Student: One arginine on a target strand meets both the backbone and an acidic side chain of this 69-residue minibinder. The target is a peptidase S24/S26A/S26B/S26C domain-containing protein from Gammaproteobacteria.

Target: MTNEFTGFENPAATFLESALDLGEIINHPASTFIHQNTEIDDRSPIELVKWYVIDSSLKPELIDLVLIEQHGEQTIRRVSSLCDTTEPVLTLGTVTAIIKHHHIAPAIPEDLQFGLHSALIPLPAAAFISRARGSKMSGLGIKNDDLLVVRRDVNYEQGSIAVIYYDKKFMCRVLNLSNNTLDDAEGVQSPLIRPLSAEGVVTASIEFRRKVLSWGG

Starting binder: GITYKDLLLMLLNYDDDDDDDLYLVRLDFTEDGTILFRYSDDDDDDDDDWNYREFRYVGDGLFEEISSN

The predicted pose of the binder on its target:
């Protein structure tokens, strides 16, 4: 089916949603769900709202994170940390990806396979996906090789993580508008040059677990 | 044609030898409904624009490259 293009409609928004399927990173849609972390310190932004993408059909290996249930409470644990537990735990599934929200998290979509992309990128023409490099933002949960959702339709505020044009390349930093600086996650500050030359706000980052290269398997 | 997963894999597998804190690859979604895979292919001071490969959706989950520099 060819792309339908009509006047003022944004064709990327209209049918890219039907063509864009972040569910392709989900190997087993019928056994995959999102677990959102429940413990967030509202006095400090050091703990992110996280969506753990859980596959209940995937047998966990030693290096994996798993969702367990113990005493009626669901938590994420490394498999290796369970080796010496003496109490029974119920393993609910293996973490295949972690989606970290660096801005207000949207509602978890009812149909993860077809709703995940539009939940993260409601306006495609105002967004791009980048790949993070380096470790300077790791203290804020942005690790080397994470995918970043970057949105231009979100306002820059104190503490926003922005993608910055620097030396003909891109990087991300925390906007410290109070100090007029760009900060890395370790607090190293560099001057903020006005007018701000930023490409957008990082609203989410996606960390893929060990099976990225075998997504179809 | 290639899938959206293939485009995401192009981002993830883009080989840059630079382990600096500089981001060298991204996917843009254009107002015309195409996808631009944009990249910088080295760390020298090239004062030209980034390179790109442009893809158009052609149905059945597939994209086709339609332009590049």
């Amino acid at each position: 089916m060819t792309n339908e293009f009509t006047g003022f409609e944004n064709p990327a928004a209209t049918f890219l949603e039907s063509a864009l399927d972040l569910g392709e990173i989900i190997n087993h849609p019928a056994s995959t769900f999102i677990h959102q972390n429940t413990e967030i310190d509202d006095r400090s932004p050091i703990e992110l709202v996280k969506w753990y993408v859980i596959d209940s059909s995937l047998k966990p290996e030693l290096i994996d994170l798993v969702l367990i249930e113990q005493h009626g409470e669901q938590t994420i644990r490394r498999v290796s940390s369970l080796c010496d537990t003496t109490e029974p735990v119920l393993t609910l599934g293996t973490v295949t990806a972690i989606i970290k929200h660096h801005h207000i998290a949207p509602a978890i979509p009812e149909d993860l396979q077809f709703g995940l992309h539009s939940a993260l990128i409601p306006l495609p023409a105002a967004a791009f996906i980048s790949r993070a490099r380096g470790s300077k933002m790791s203290g804020l949960g942005i690790k080397n090789d994470d995918l970043l959702v970057v949105r231009r339709d979100v306002n820059y505020e104190q503490g926003s993580i922005a993608v910055i044009y620097y030396d003909k390349k891109f990087m991300c930093r925390v906007l410290n508008l109070s100090n007029n600086t760009l900060d890395d996650a370790e607090g190293v500050q560099s001057p903020l040059i006005r007018p701000l030359s930023a490409e957008g706000v990082v609203t989410a980052s996606i960390e893929f677990r060990r099976k990225v290269l075998s997504w179809g398997g | 044609g290639i899938t959206y997963k293939d485009l995401l894999l192009m981002l993830l597998n883009y080989d840059d030898d630079d382990d600096d804190d500089l981001y060298l690859v991204r996917l843009d979604f254009t107002e015309d409904g195409t996808i631009l895979f944009r990249y910088s292919d080295d760390d020298d001071d090239d004062d030209d624009d980034w390179n790109y490969r442009e893809f158009r959706y052609v149905g059945d989950g597939l994209f086709e490259e339609i332009s590049s520099n």

Tutor: That is target R131. Nothing here comes from an assay; structures and binding effects alike are predicted.

Student: Is there any binding penalty from the loop edit D47E?

Tutor: None is predicted, and no bonus either. Aspartate grazes target K168 and glutamate grazes target Y165, so neither acid seems to contribute much. The starting binder remains the working design.

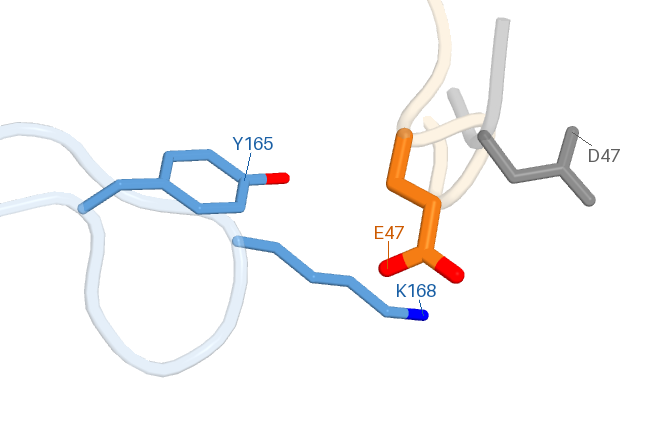
D47E near target Y165 and K168, with the old side chain gray, the new one orange and target residues blue. Dashes in these pictures mark polar contacts in a single prediction; some don't hold up in repeat predictions, and the text doesn't count them.

Student: Is the mutant with L11F, D19N, Y23N and F29G worse at binding than the working design?

Tutor: Yes, far worse in the prediction, with no reliable pose. In the working design, loop residue Y23 nestles against target L148, F170 and M171, and strand residue F29 against target L20, P124, F128 and I129. Losing both rings probably costs much buried surface, though helix position 11 and loop position 19 change too.

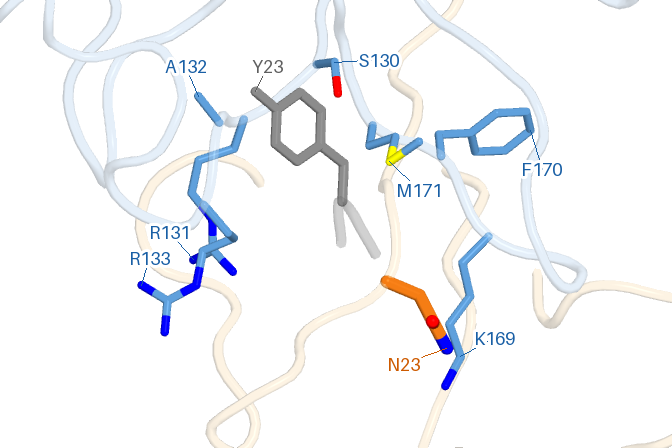
Y23N laid onto the earlier pose, near target A132, R133, F170 and M171.

Student: Is it true that L12F, D19E, Y23F and R26K would leave binding unaffected?

Tutor: No, predicted binding drops steeply, and the binder's placement becomes uncertain. Phenylalanine might crowd target L147 and F208, where the helix's L12 rests, or lysine might weaken the salt bridge from the binder's first strand to target E199. The edits look conservative, and none can be singled out.

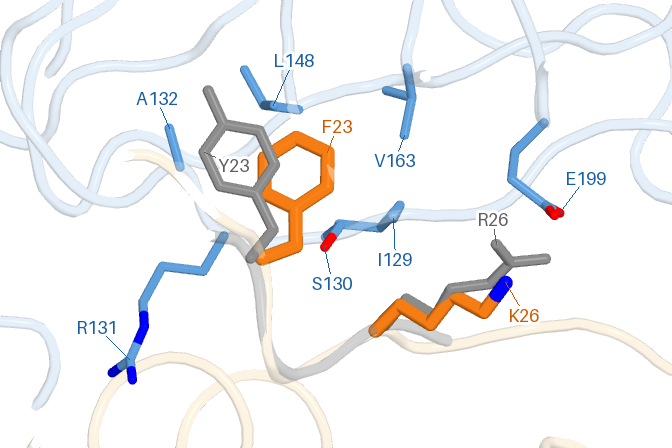
Y23F and R26K near target S130, A132, L148 and E199.

Student: R26F alone would impair recognition of the target. True?

Tutor: True, modelled recognition suffers badly, and no convincing complex forms. Binder R26 lies against target F128 and S130 while pairing with E199. A ring cannot replace that charge pairing, which may explain the loss.

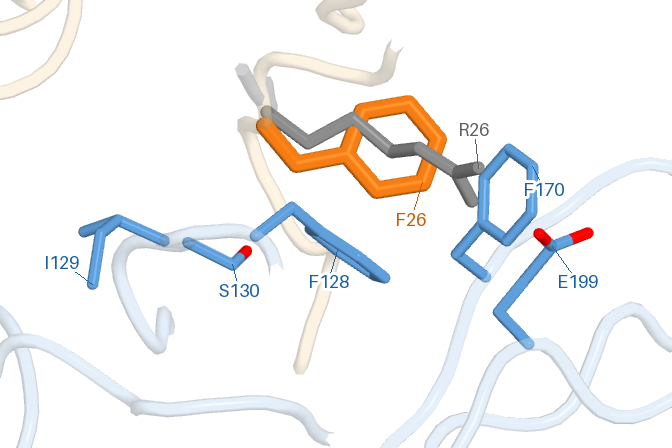
R26F near target F128, S130 and E199.

Student: Any penalty from L12I, D18S, L22V and D47P together?

Tutor: None; it's a predicted bonus, and this becomes the working design. In the helix, I12 keeps target R131, L147 and F208 but gives up W215. In the binder's loops, S18 gains a backbone hydrogen bond to target R133, V22 keeps target K169 but loses M171, and P47 settles against target Y165 and F170. Proline plausibly suits those rings better than an acid does, but the credit belongs to the set.

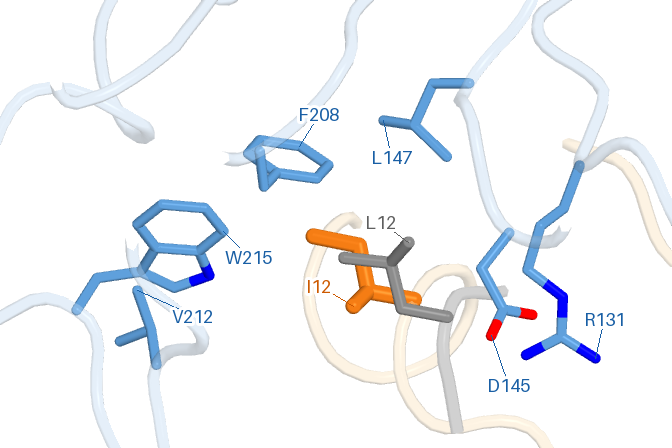
L12I near target R131, L147, F208 and W215.

Student: Does the E31D mutant bind worse than this working design?

Tutor: No, they're comparable in the model, so it isn't kept. Either acid at this loop position only brushes target A125, leaving little for a shorter side chain to lose.

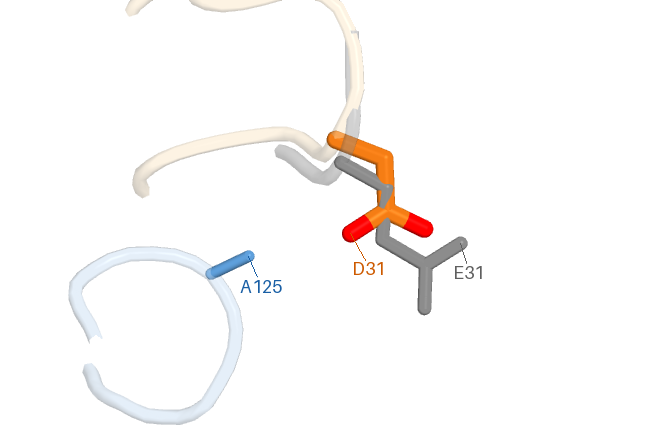
E31D beside target A125.

Student: Would K5L, L11K, D16L and E31R leave binding unaffected?

Tutor: No, computed binding falls sharply, with no dependable pose. The binder's loop loses the acid that pairs with target R131 and R133. Its helix loses a lysine beside target E24 and gains one where leucine meets nonpolar target I129 and L147. Any of these charge changes could contribute.

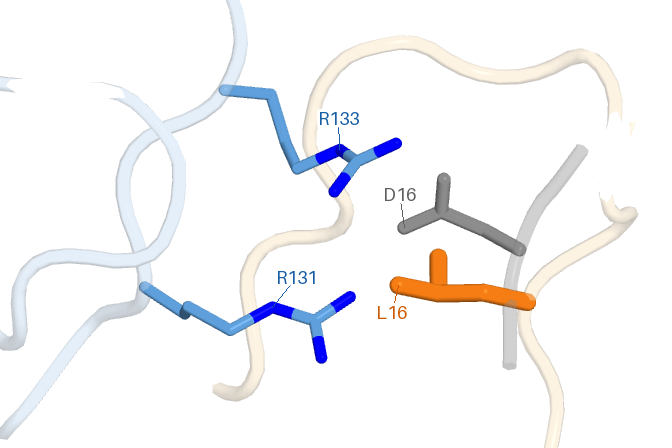
D16L laid onto the earlier pose, beside target R131 and R133.

Student: Suppose I say Y4F impairs recognition. Is that true?

Tutor: Not true; predicted recognition stays steady, and the working design keeps Y4. This helix residue loses its hydrogen bond to target H117, but the ring still covers target L20 and D21 and adds L22. The hydroxyl appears dispensable.

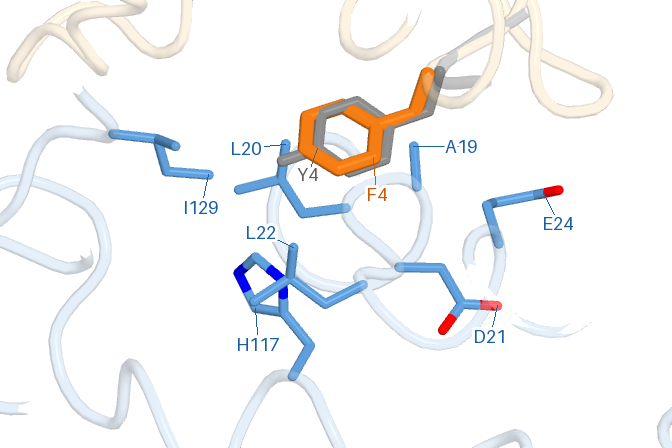
Y4F near target L20, D21, L22 and H117.

Student: Does V25Q carry a binding penalty?

Tutor: Yes, a large predicted one, leaving the pose unresolved. Binder V25 begins the first strand and leans on target R131. Valine's compact, branched shape favors strands, so a long polar glutamine may unsettle this stretch.

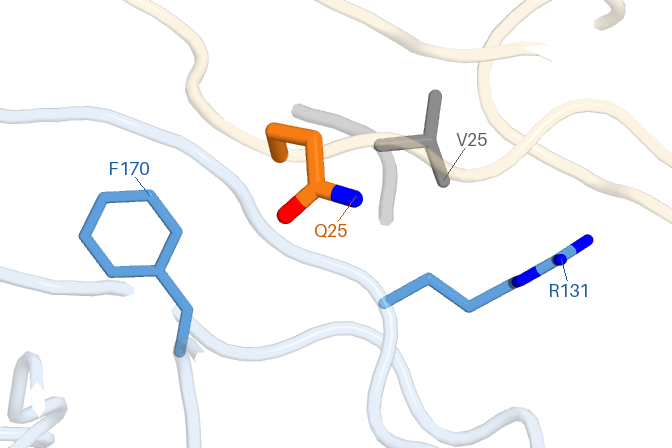
V25Q laid onto the earlier pose, near target R131 and F170.

Student: Is the I12Y mutant a weaker binder than the working design?

Tutor: No, they're predicted to be comparable, and I12 stays. Tyrosine preserves the backbone hydrogen bond to target R131 and the contacts with L147 and F208, and also reaches target D145. This end of the helix apparently has room for a ring, which makes crowding a less likely explanation for the earlier mutant containing L12F.

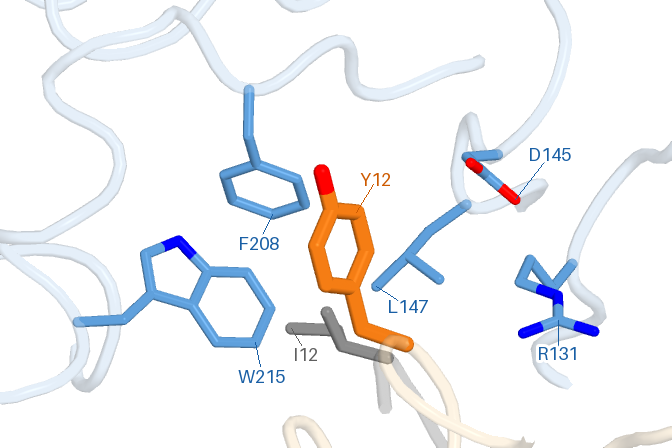
I12Y near target R131, D145, L147 and F208.

Student: Is binding unchanged by L9Q, D16E, L27H and D45Y?

Tutor: No, it is expected to drop greatly, and no trustworthy pose emerges. In the working design, helix residue L9 touches target W215, and strand residue L27 pairs backbones with target I129. More polar replacements might disturb both, but the loop edits at 16 and 45 could share the blame.

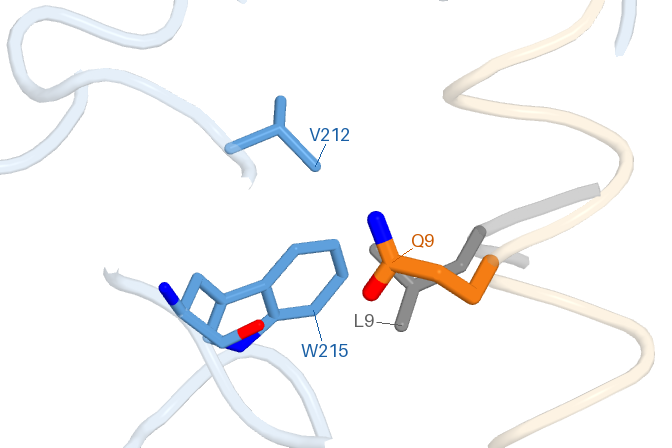
L9Q near target V212 and W215.

Student: D21E, R26I, F29W and E31W would impair recognition. True?

Tutor: True, and severely, by prediction. In the binder's loops, E21 adds a salt bridge to target K136, while W31 only skims the surface. On the strand, I26 loses the pairing with target E199, and W29 leaves target F128 and I129 while reaching L16 and A125. Those losses may outweigh the gain, which would fit the R26F result.

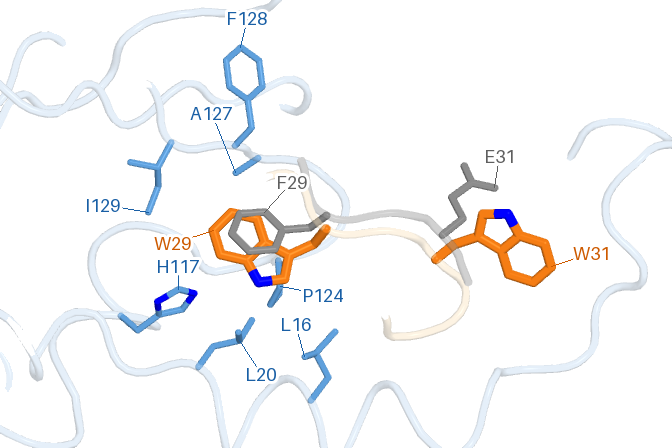
F29W and E31W, with target L16, L20, P124, F128 and I129.

Student: Is there a cost to binding from Y4D?

Tutor: None is computed, nor any benefit, so it isn't adopted. Aspartate gives up the ring's contacts and sits near the like charge of target E24. However, the pose shifts and binder L7 and L8 meet target L20, which may compensate.

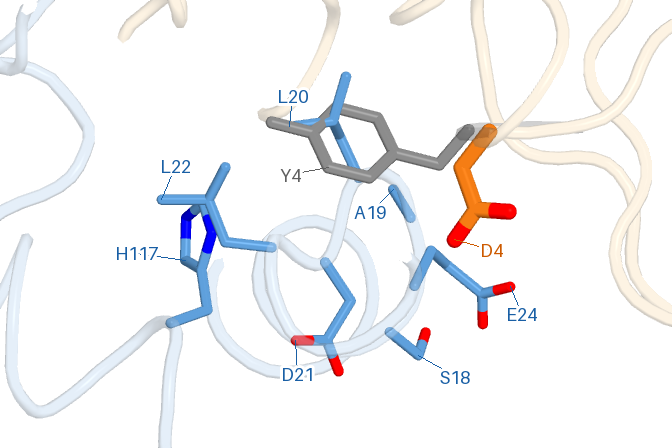
Y4D near target L20, D21, E24 and H117.

Student: Does the D28P mutant bind less well than the working design?

Tutor: Yes, far less well in the model, with no settled placement. Binder D28 hardly touches target A127 and F128, so its contacts don't explain this. Proline lacks an amide hydrogen and restricts the backbone, so it may distort the strand between binder L27 and F29.

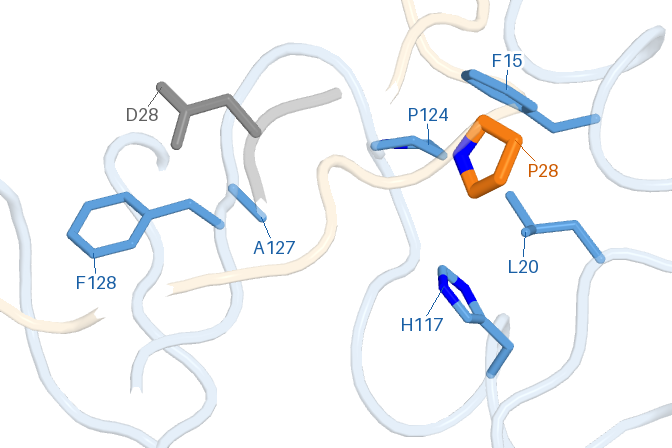
D28P laid onto the earlier pose, near target A127 and F128.

Student: Is it true that D20G would make no difference to binding?

Tutor: No, predicted binding rises, and this becomes the working design. Either residue in this loop makes only glancing contact, aspartate with target R133 and G134, glycine with target R133, K169 and F170. Elsewhere, binder K5 gains a hydrogen bond to target N27, and binder D16 trades its salt bridge with target R131 for a backbone hydrogen bond to R133. Glycine's flexibility may let the loop settle differently.

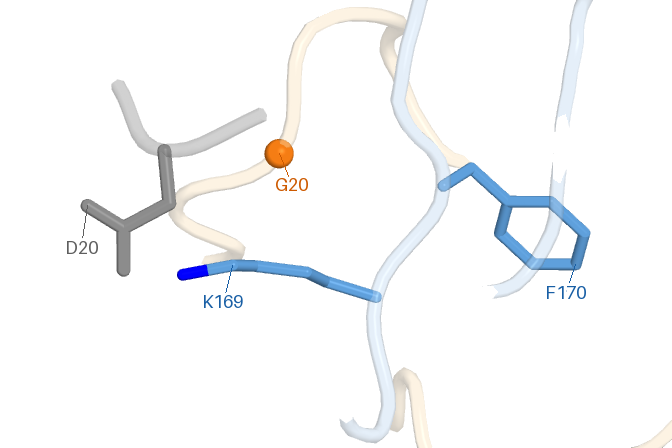
D20G near target K169 and F170, with the old binder laid onto the new pose.

Student: Which design comes out best overall?

Tutor: That one, carrying L12I, D18S, D20G, L22V and D47P. It is predicted to bind better than the starting binder, with a confidently modelled interface.

Final binder: GITYKDLLLMLINYDDDSDGDVYLVRLDFTEDGTILFRYSDDDDDDPDDWNYREFRYVGDGLFEEISSN

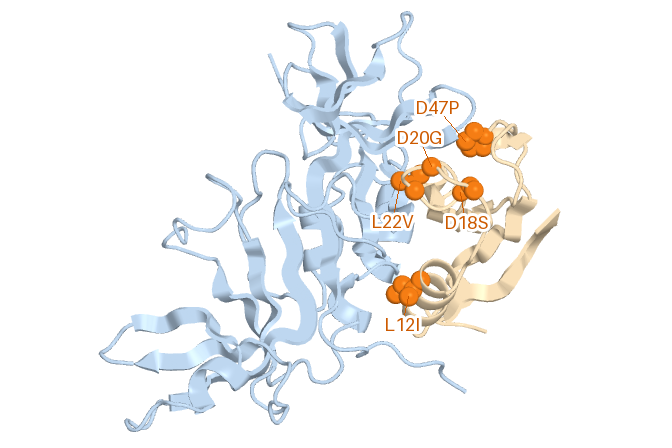
The final complex, with the target pale blue, the binder pale orange and side chains that differ from the start as orange spheres.

Student: So what does this target want from a binder?

Tutor: The predictions favor an intact first strand, with valine at 25, arginine at 26 facing target E199, and the backbone of 27 paired with target I129. They also seem to favor phenylalanine at 29 against target L20 and F128, tyrosine at 23, an acid at 16 near target R133, and nonpolar helix residues at 9 and 11, though that evidence comes from combined edits.

The favored loops have glycine at 20 and, as part of a set, serine at 18, valine at 22 and proline at 47 beside target F170. Binder positions 4 and 12 are more tolerant, with 12 holding target R131 through its backbone. The clearest things to avoid are all in the strand: glutamine at 25, phenylalanine at 26 and proline at 28.